Mutating a minibinder against a lumazine-binding protein

The target is a lumazine-binding protein from Xanthomonadales, or possibly one domain of it. Its binding site combines helical and loop surfaces, with hydrophobic side chains, charged groups and accessible backbone.

Target sequence: MNSHRDVLDVAQKYLRGIYIGGSATLHEVFRESARVEDIVTGAFRSRSAAEYIATVASRQSPFAGGEEFAMAPTSITVLGDMAVVTADLRFLGNNYFNVLSFLRDNGRWGIAHKLFGSPRR

Starting minibinder, 82 residues: MTLEALKRALKRAKATVRRKLRSLDASEEVRRMLGKIAFNGLKKTMYRLWGEYGDDPAKAVELMDKKGRNLANAAESFVRSM

Predicted complex (target, then binder):
Amino acid sequence: MNSHRDVLDVAQKYLRGIYIGGSATLHEVFRESARVEDIVTGAFRSRSAAEYIATVASRQSPFAGGEEFAMAPTSITVLGDMAVVTADLRFLGNNYFNVLSFLRDNGRWGIAHKLFGSPRR
Amino acid sequence: MTLEALKRALKRAKATVRRKLRSLDASEEVRRMLGKIAFNGLKKTMYRLWGEYGDDPAKAVELMDKKGRNLANAAESFVRSM
Repeated sequence: MNSHRDVLDVAQKYLRGIYIGGSATLHEVFRESARVEDIVTGAFRSRSAAEYIATVASRQSPFAGGEEFAMAPTSITVLGDMAVVTADLRFLGNNYFNVLSFLRDNGRWGIAHKLFGSPRR
Repeated sequence: MTLEALKRALKRAKATVRRKLRSLDASEEVRRMLGKIAFNGLKKTMYRLWGEYGDDPAKAVELMDKKGRNLANAAESFVRSM
């Protein structure tokens, strides 16, 4: 089995889930225990995966807003049962950088942590 | 402005999206998913435009038709990324 491909498949499912605002899709790729953290608003913010997914699903998704799909992984590192994927995202008019940490648990890869930010200008 | 003009524009926008989806090289499951999301988004847009553009029906209709084209283009972009 190719762990790089398996992790990349989950990461791409995550990106598609963000693009369509798909709550069910995002719940499938996030571990239940996962945290999503950022300082985009200028103050530290830490949310559970469920809180984050609810926020994403409550907004008009990039697809529903008519944005082109402009999200892609930029790097992947796999070491045993852990992995890290970085990605560039265009989301609701802004550019974001994601750092996604993964764990393989009972043969299934899931996102254990999402860190994200946007270039400040 | 009556909601009927916007309902007609909604029908046109749905048709634009439907034609695009039929032309895309994607599974029936993907087409159905994109269609469901797009049609729901178009309906929400119709009601929003009805509330916002009561005094400018031509603009509301223009924006409704534009939303259909934008969703069709977005669907194509998404399928190409797969």

Helices 2 and 3 of the binder lie against target Arg16, Tyr19 and Ile20 and the stretch from Phe63 to Phe69. All structures and binding outcomes here are computed predictions, not measurements. Each candidate is made from, and compared with, the best design so far, called the template.

1. The binder bearing L34W is predicted to engage the target less tightly than the template does. Binder Leu34 rests against target Phe63, where a bulky indole may not fit. The variant cannot be placed reliably, so this explanation is an inference.

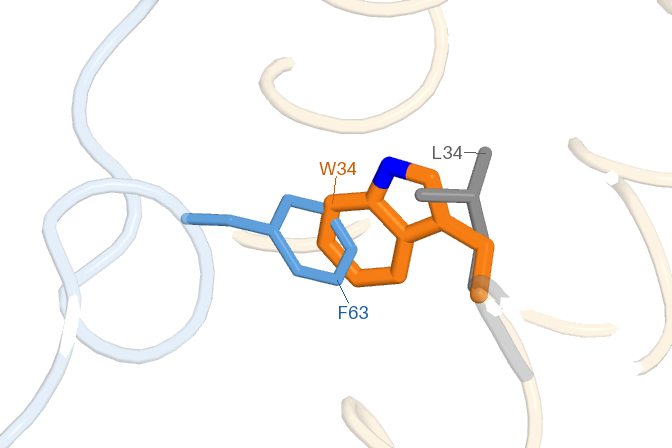
L34W overlaid on the template's pose near target Phe63, with the old side chain gray, the new one orange and target residues blue. These views use one predicted model apiece and draw its polar contacts as dashes; the text goes by what most predictions agree on, which may be fewer bonds.

2. The mutation S77R impairs predicted binding. Binder Ser77 touches target Glu68 and hydrogen-bonds to the backbone of Phe69. Arginine could in principle pair with the glutamate, but no dependable complex emerges, suggesting that the short hydroxyl suits this spot better.

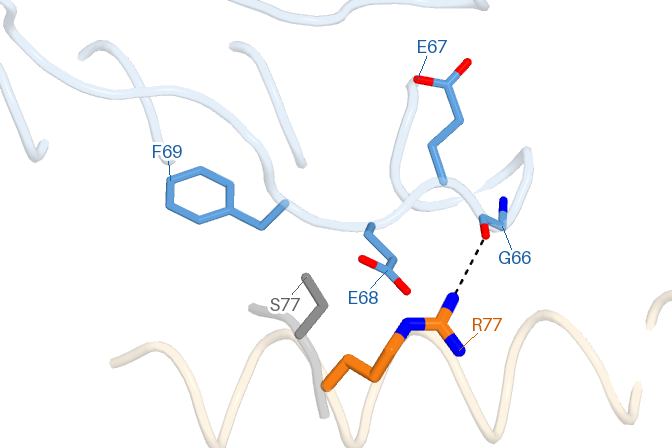
S77R beside target Gly66, Glu67, Glu68 and Phe69.

3. For predicted binding, N70Q/A74Q/S81W is detrimental. Binder Asn70 grazes target Gly66, Ala74 sits against target Phe63 and Gly66, and Ser81 meets target Phe69. Enlarging all three may hold helix 3 off the surface, although the new arrangement is uncertain.

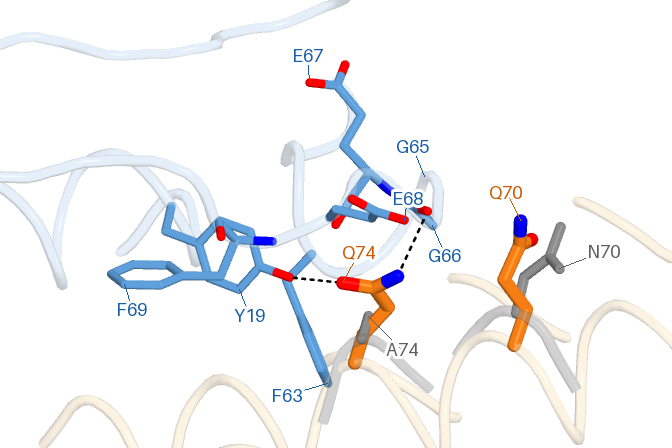
A74Q and N70Q near target Tyr19, Phe63 and Gly65 through Phe69.

4. The L71K/A74G variant, modelled with the target, is seemingly a weaker binder. Its position is unresolved. Lysine brings a charge to where binder Leu71 covers target Ala64, while glycine removes the methyl group facing target Phe63 and tends to loosen helices. Either could be responsible.

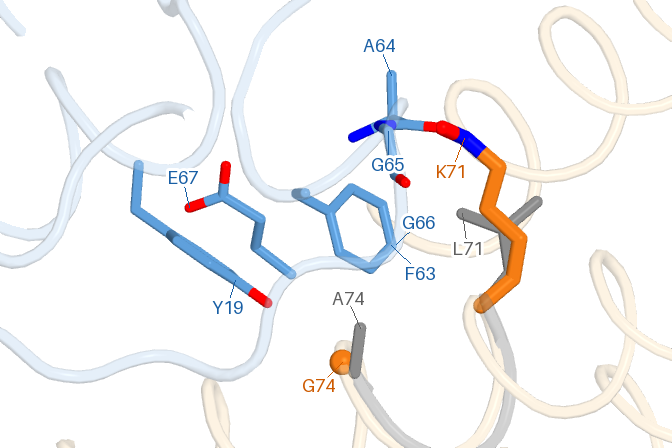
A74G and L71K near target Tyr19 and Phe63 through Glu67.

5. The computed effect of L34K/S77L/F78L on binding is negative. The binder gives up a leucine against target Phe63, a hydroxyl beside Phe69, and a ring spanning target Arg16, Tyr19 and Ile20. With these changes combined and no trustworthy placement, their costs cannot be separated.

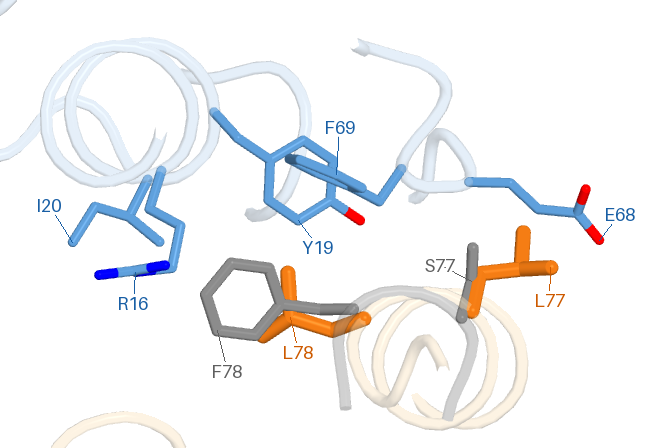
F78L and S77L overlaid on the template's pose near target Arg16, Tyr19, Ile20, Glu68 and Phe69.

6. The binder bearing A38I/L71M/F78E is expected to hold the target less tightly than the template does. Its contacts are uncertain. Isoleucine may crowd target Phe63, which binder Ala38 already touches, and glutamate seems a poor substitute for a ring against target Tyr19 and Ile20, even with Arg16 nearby.

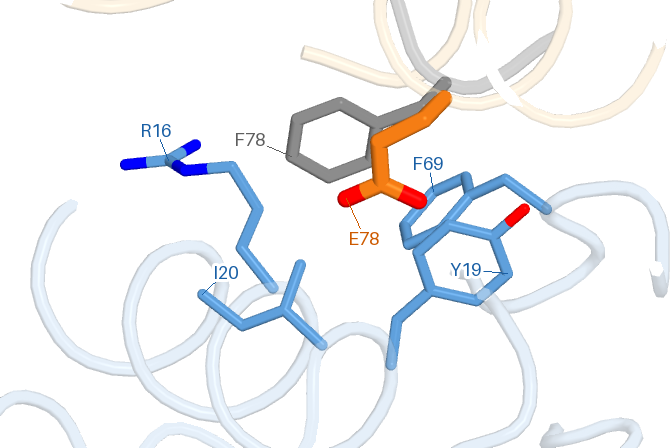
F78E overlaid on the template's pose near target Arg16, Tyr19, Ile20 and Phe69.

7. Introducing A38V/A74F weakens predicted binding. Both binder alanines lie against target Phe63, and the variant finds no convincing fit. The target's ring probably needs the room that these small side chains leave.

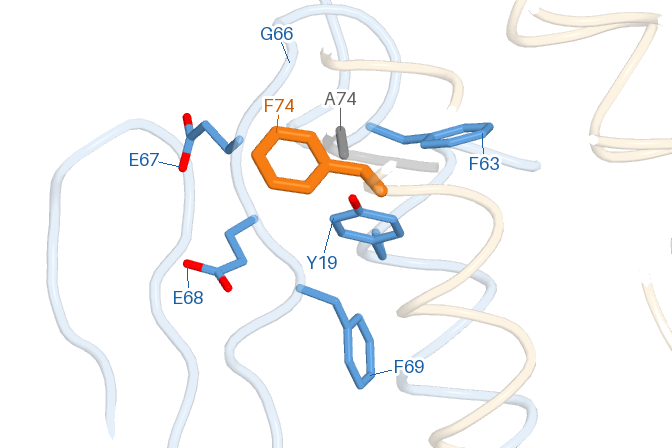
A74F near target Tyr19, Phe63 and Gly66 through Phe69.

8. For modelled binding, S77V is detrimental. Valine is only modestly larger than serine, yet the complex again becomes ill-defined. Together with S77R, this points to the value of the binder's hydrogen bond to the target Phe69 backbone.

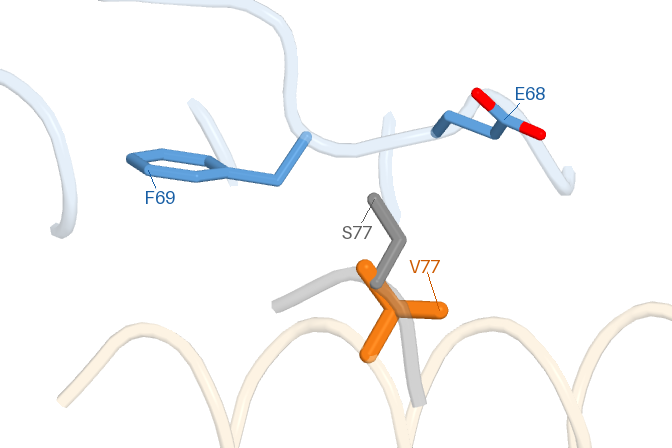
S77V beside target Glu68 and Phe69.

9. The F78M/M82Q variant appears in the model to be a stronger binder. Binder Met78 stays against target Arg16 and Tyr19 and trades Ile20 for Phe69. Where binder Met82 only leaned on target Arg16, Gln82 hydrogen-bonds to it and to target Gln12. These polar contacts may explain the gain, although neither mutation is tested alone and binder Ser77 loses contact with target Glu68. This candidate becomes the template.

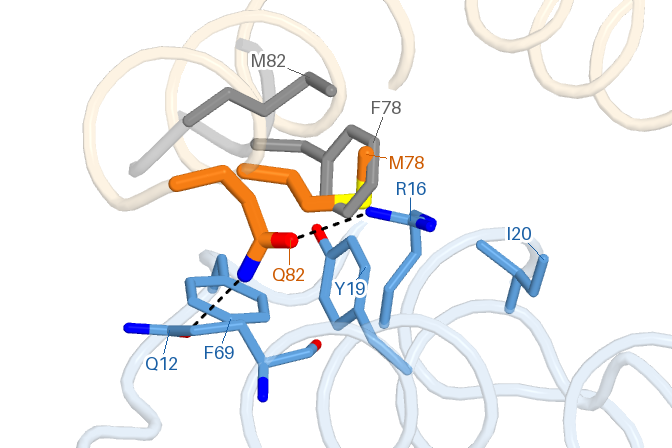
F78M and M82Q among target Gln12, Arg16, Tyr19, Ile20 and Phe69.

10. The predicted effect of M1S/R19E/M78F is strongly negative. Binder Met1 and Arg19 have no stable target contacts, and phenylalanine fitted at position 78 in the starting design, so the contacts do not explain why the variant cannot be docked convincingly. The charge reversal in helix 1 might disturb the binder itself.

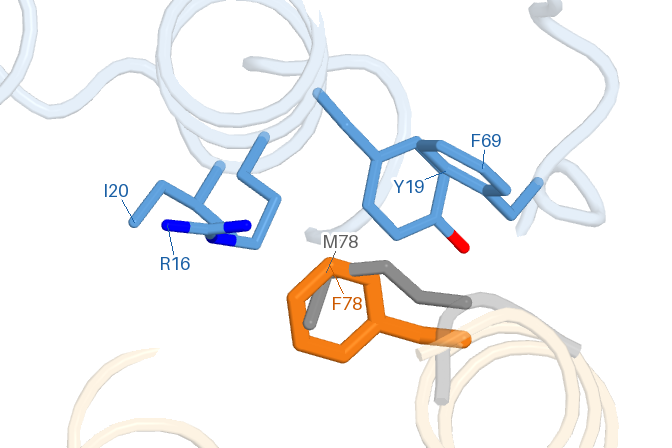
M78F near target Arg16, Tyr19, Ile20 and Phe69.

11. The binder bearing L71V/A74T/M78S is predicted to engage the target far less tightly than the template does. No reliable complex results. Valine and threonine put β-branched side chains, which helices disfavor, beside target Phe63, and serine probably cannot cover target Arg16, Tyr19 and Phe69 as methionine does.

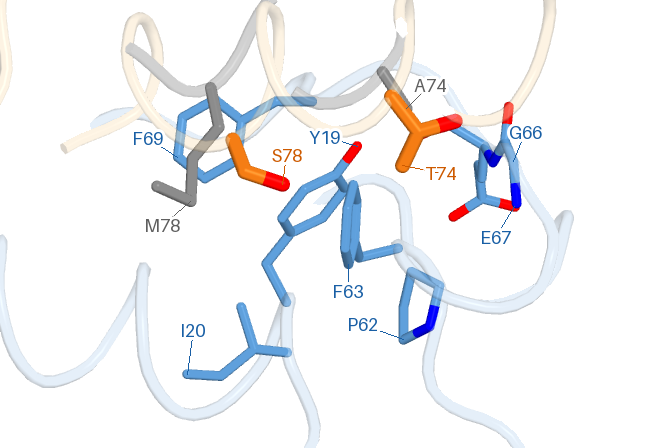
A74T and M78S overlaid on the template's pose near target Tyr19, Ile20, Phe63, Gly66 and Phe69.

12. The combination V30E/G54P/M78F enhances predicted binding. Binder Val30 made no lasting contact, whereas Glu30 forms a salt bridge with target Arg16. Binder Phe78 exchanges target Phe69 for Ile20, and its backbone hydrogen-bonds to Arg16. That arginine also gains a hydrogen bond from binder Ser81 and packing from Gln82. Binder Ser77 regains target Glu68, Leu71 loses target Phe63, and loop position 54 stays out of contact. The network around the arginine plausibly drives the gain, and M78F alone now seems an unlikely cause of candidate 10's decline. All three mutations enter the template.

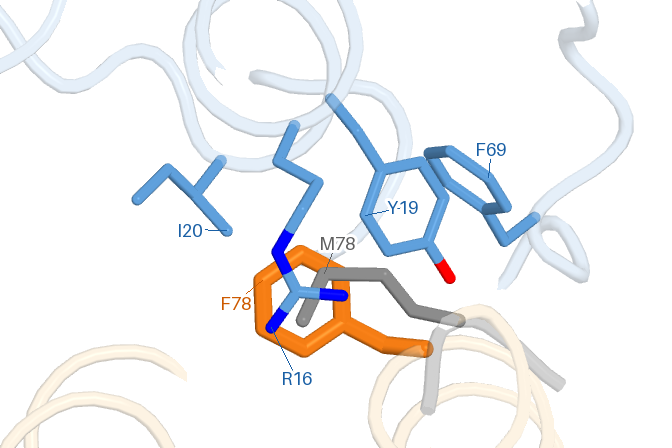
M78F with target Arg16, Tyr19, Ile20 and Phe69.

13. For predicted binding, T16R is essentially neutral. Neither threonine nor arginine at this position in binder helix 1 makes a persistent target contact, and the template is unchanged.

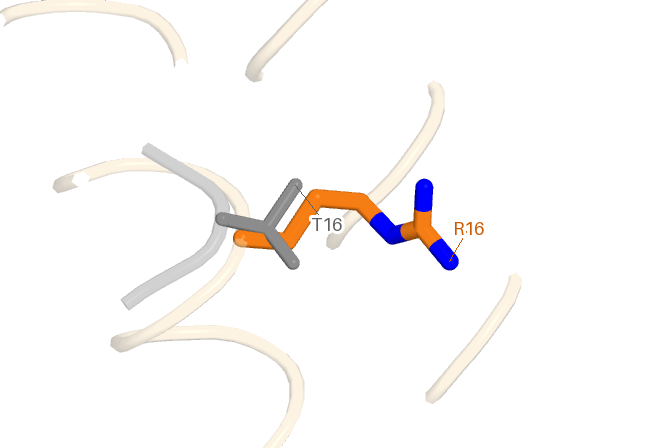
T16R on the binder, with no target residue close enough to draw.

14. The K67F/N73Y variant, as modelled, is seemingly a much weaker binder. Binder Lys67 hydrogen-bonds to the backbone of target Ala64, which a phenyl ring cannot do, while Asn73 only brushes target Glu68. The lost bond is a likely cause, but without a settled structure, crowding by tyrosine remains possible.

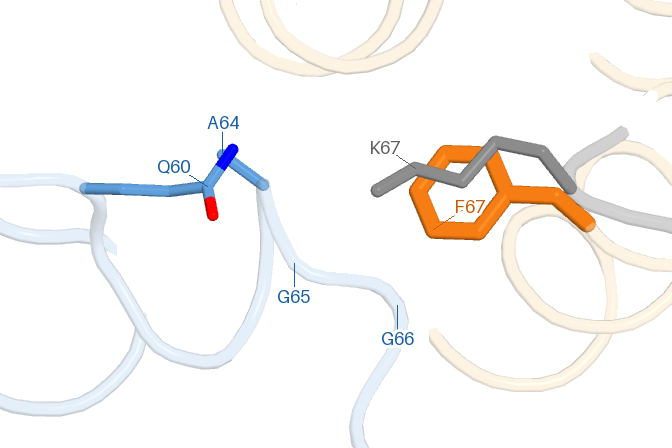
K67F near target Gln60, Ala64, Gly65 and Gly66.

15. The computed effect of Q82M is negative. Methionine lies against target Arg16 as glutamine does, but the arginine loses its salt bridge to binder Glu30 and its hydrogen bonds to binder Phe78 and Ser81. Glutamine apparently helps to hold this network in place.

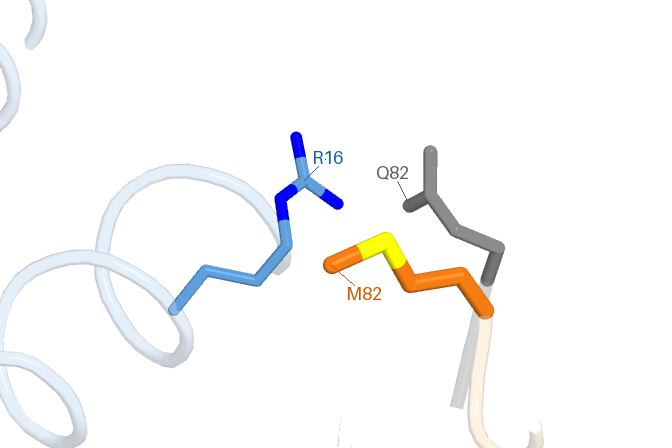
Q82M beside target Arg16.

16. The binder bearing M1S/N73D/Q82R is expected to engage the target far less tightly than the template does. Binder Arg82 still touches target Arg16 but sets one positive charge against another. Repulsion is a plausible cause, though binder position 73 also loses its faint contact with target Glu68 on becoming acidic. Position 1 stays clear of the target.

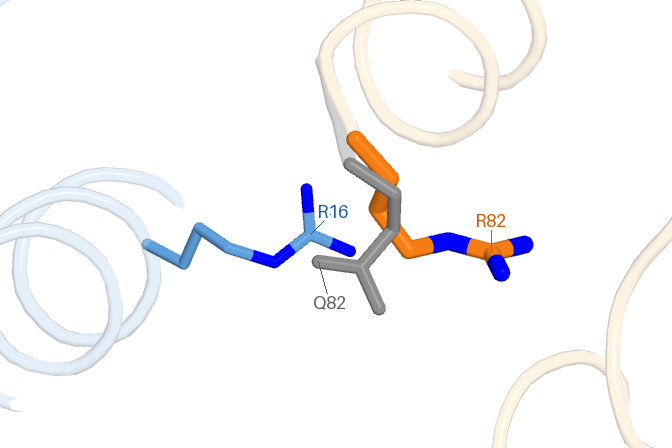
Q82R beside target Arg16.

17. Introducing N70S/A75L/F78K severely impairs predicted binding. The binding mode is undetermined. Binder Asn70 has only a marginal contact to lose, but leucine may crowd target Phe63 where alanine fitted, and lysine replaces a well-packed ring with a positive charge near target Arg16.

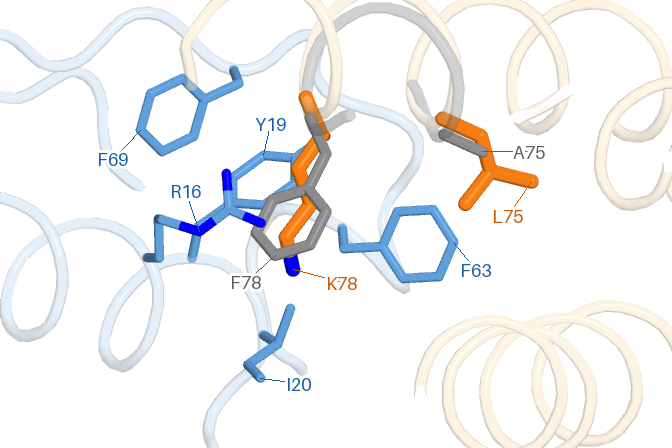
F78K and A75L overlaid on the template's pose near target Arg16, Tyr19, Ile20, Phe63 and Phe69.

18. For predicted binding, G41S is highly beneficial. Binder Gly41 had no consistent contact, whereas Ser41 nestles against target Ala64 and hydrogen-bonds to its backbone. Binder Leu71 regains target Phe63, while Gln82 ceases to pack against target Arg16. The small hydroxyl side chain probably fills a gap, and replacing glycine may also steady helix 2. The mutation is kept.

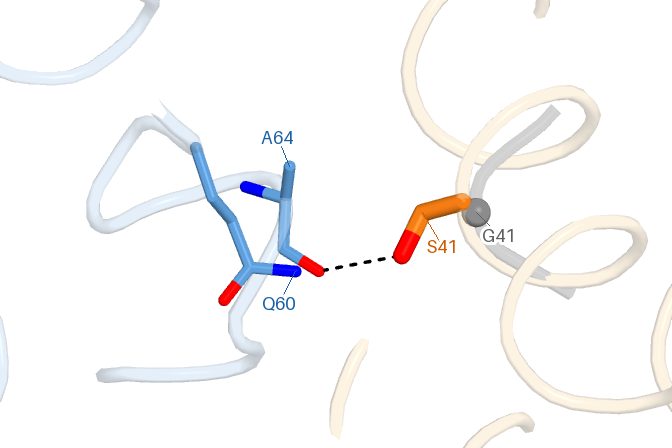
G41S near target Gln60 and Ala64.

The best design is candidate 18, which carries V30E/G41S/G54P/M82Q and is predicted to bind far better than the starting design.

Final sequence: MTLEALKRALKRAKATVRRKLRSLDASEEERRMLGKIAFNSLKKTMYRLWGEYPDDPAKAVELMDKKGRNLANAAESFVRSQ

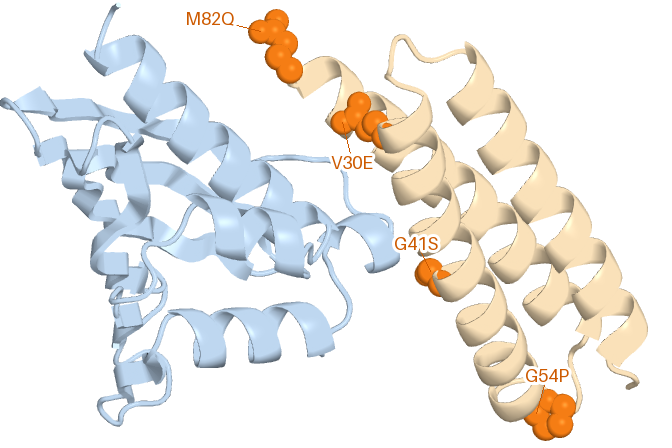
The final complex, with the target pale blue, the binder pale orange and side chains that differ from the start as orange spheres.

The predictions favor a close hydrophobic fit around target Phe63 and Ala64, supplied by binder Leu34, Ile37 and Leu71 with small alanines at 38, 74 and 75. Binder Met33 covers target Ile20, and position 78 suits phenylalanine or methionine against target Arg16 and Tyr19. Around this core, they favor hydrogen bonds to the target backbone from binder Ser41, Lys67 and Ser77, and acidic or neutral polar neighbors for target Arg16: binder Glu30, Ser81 and, perhaps indirectly, Gln82. They disfavor added bulk around target Phe63, loss of the backbone-binding side chains, a small polar or charged residue at 78, and positive charge beside target Arg16, although much of that evidence comes from combined mutations.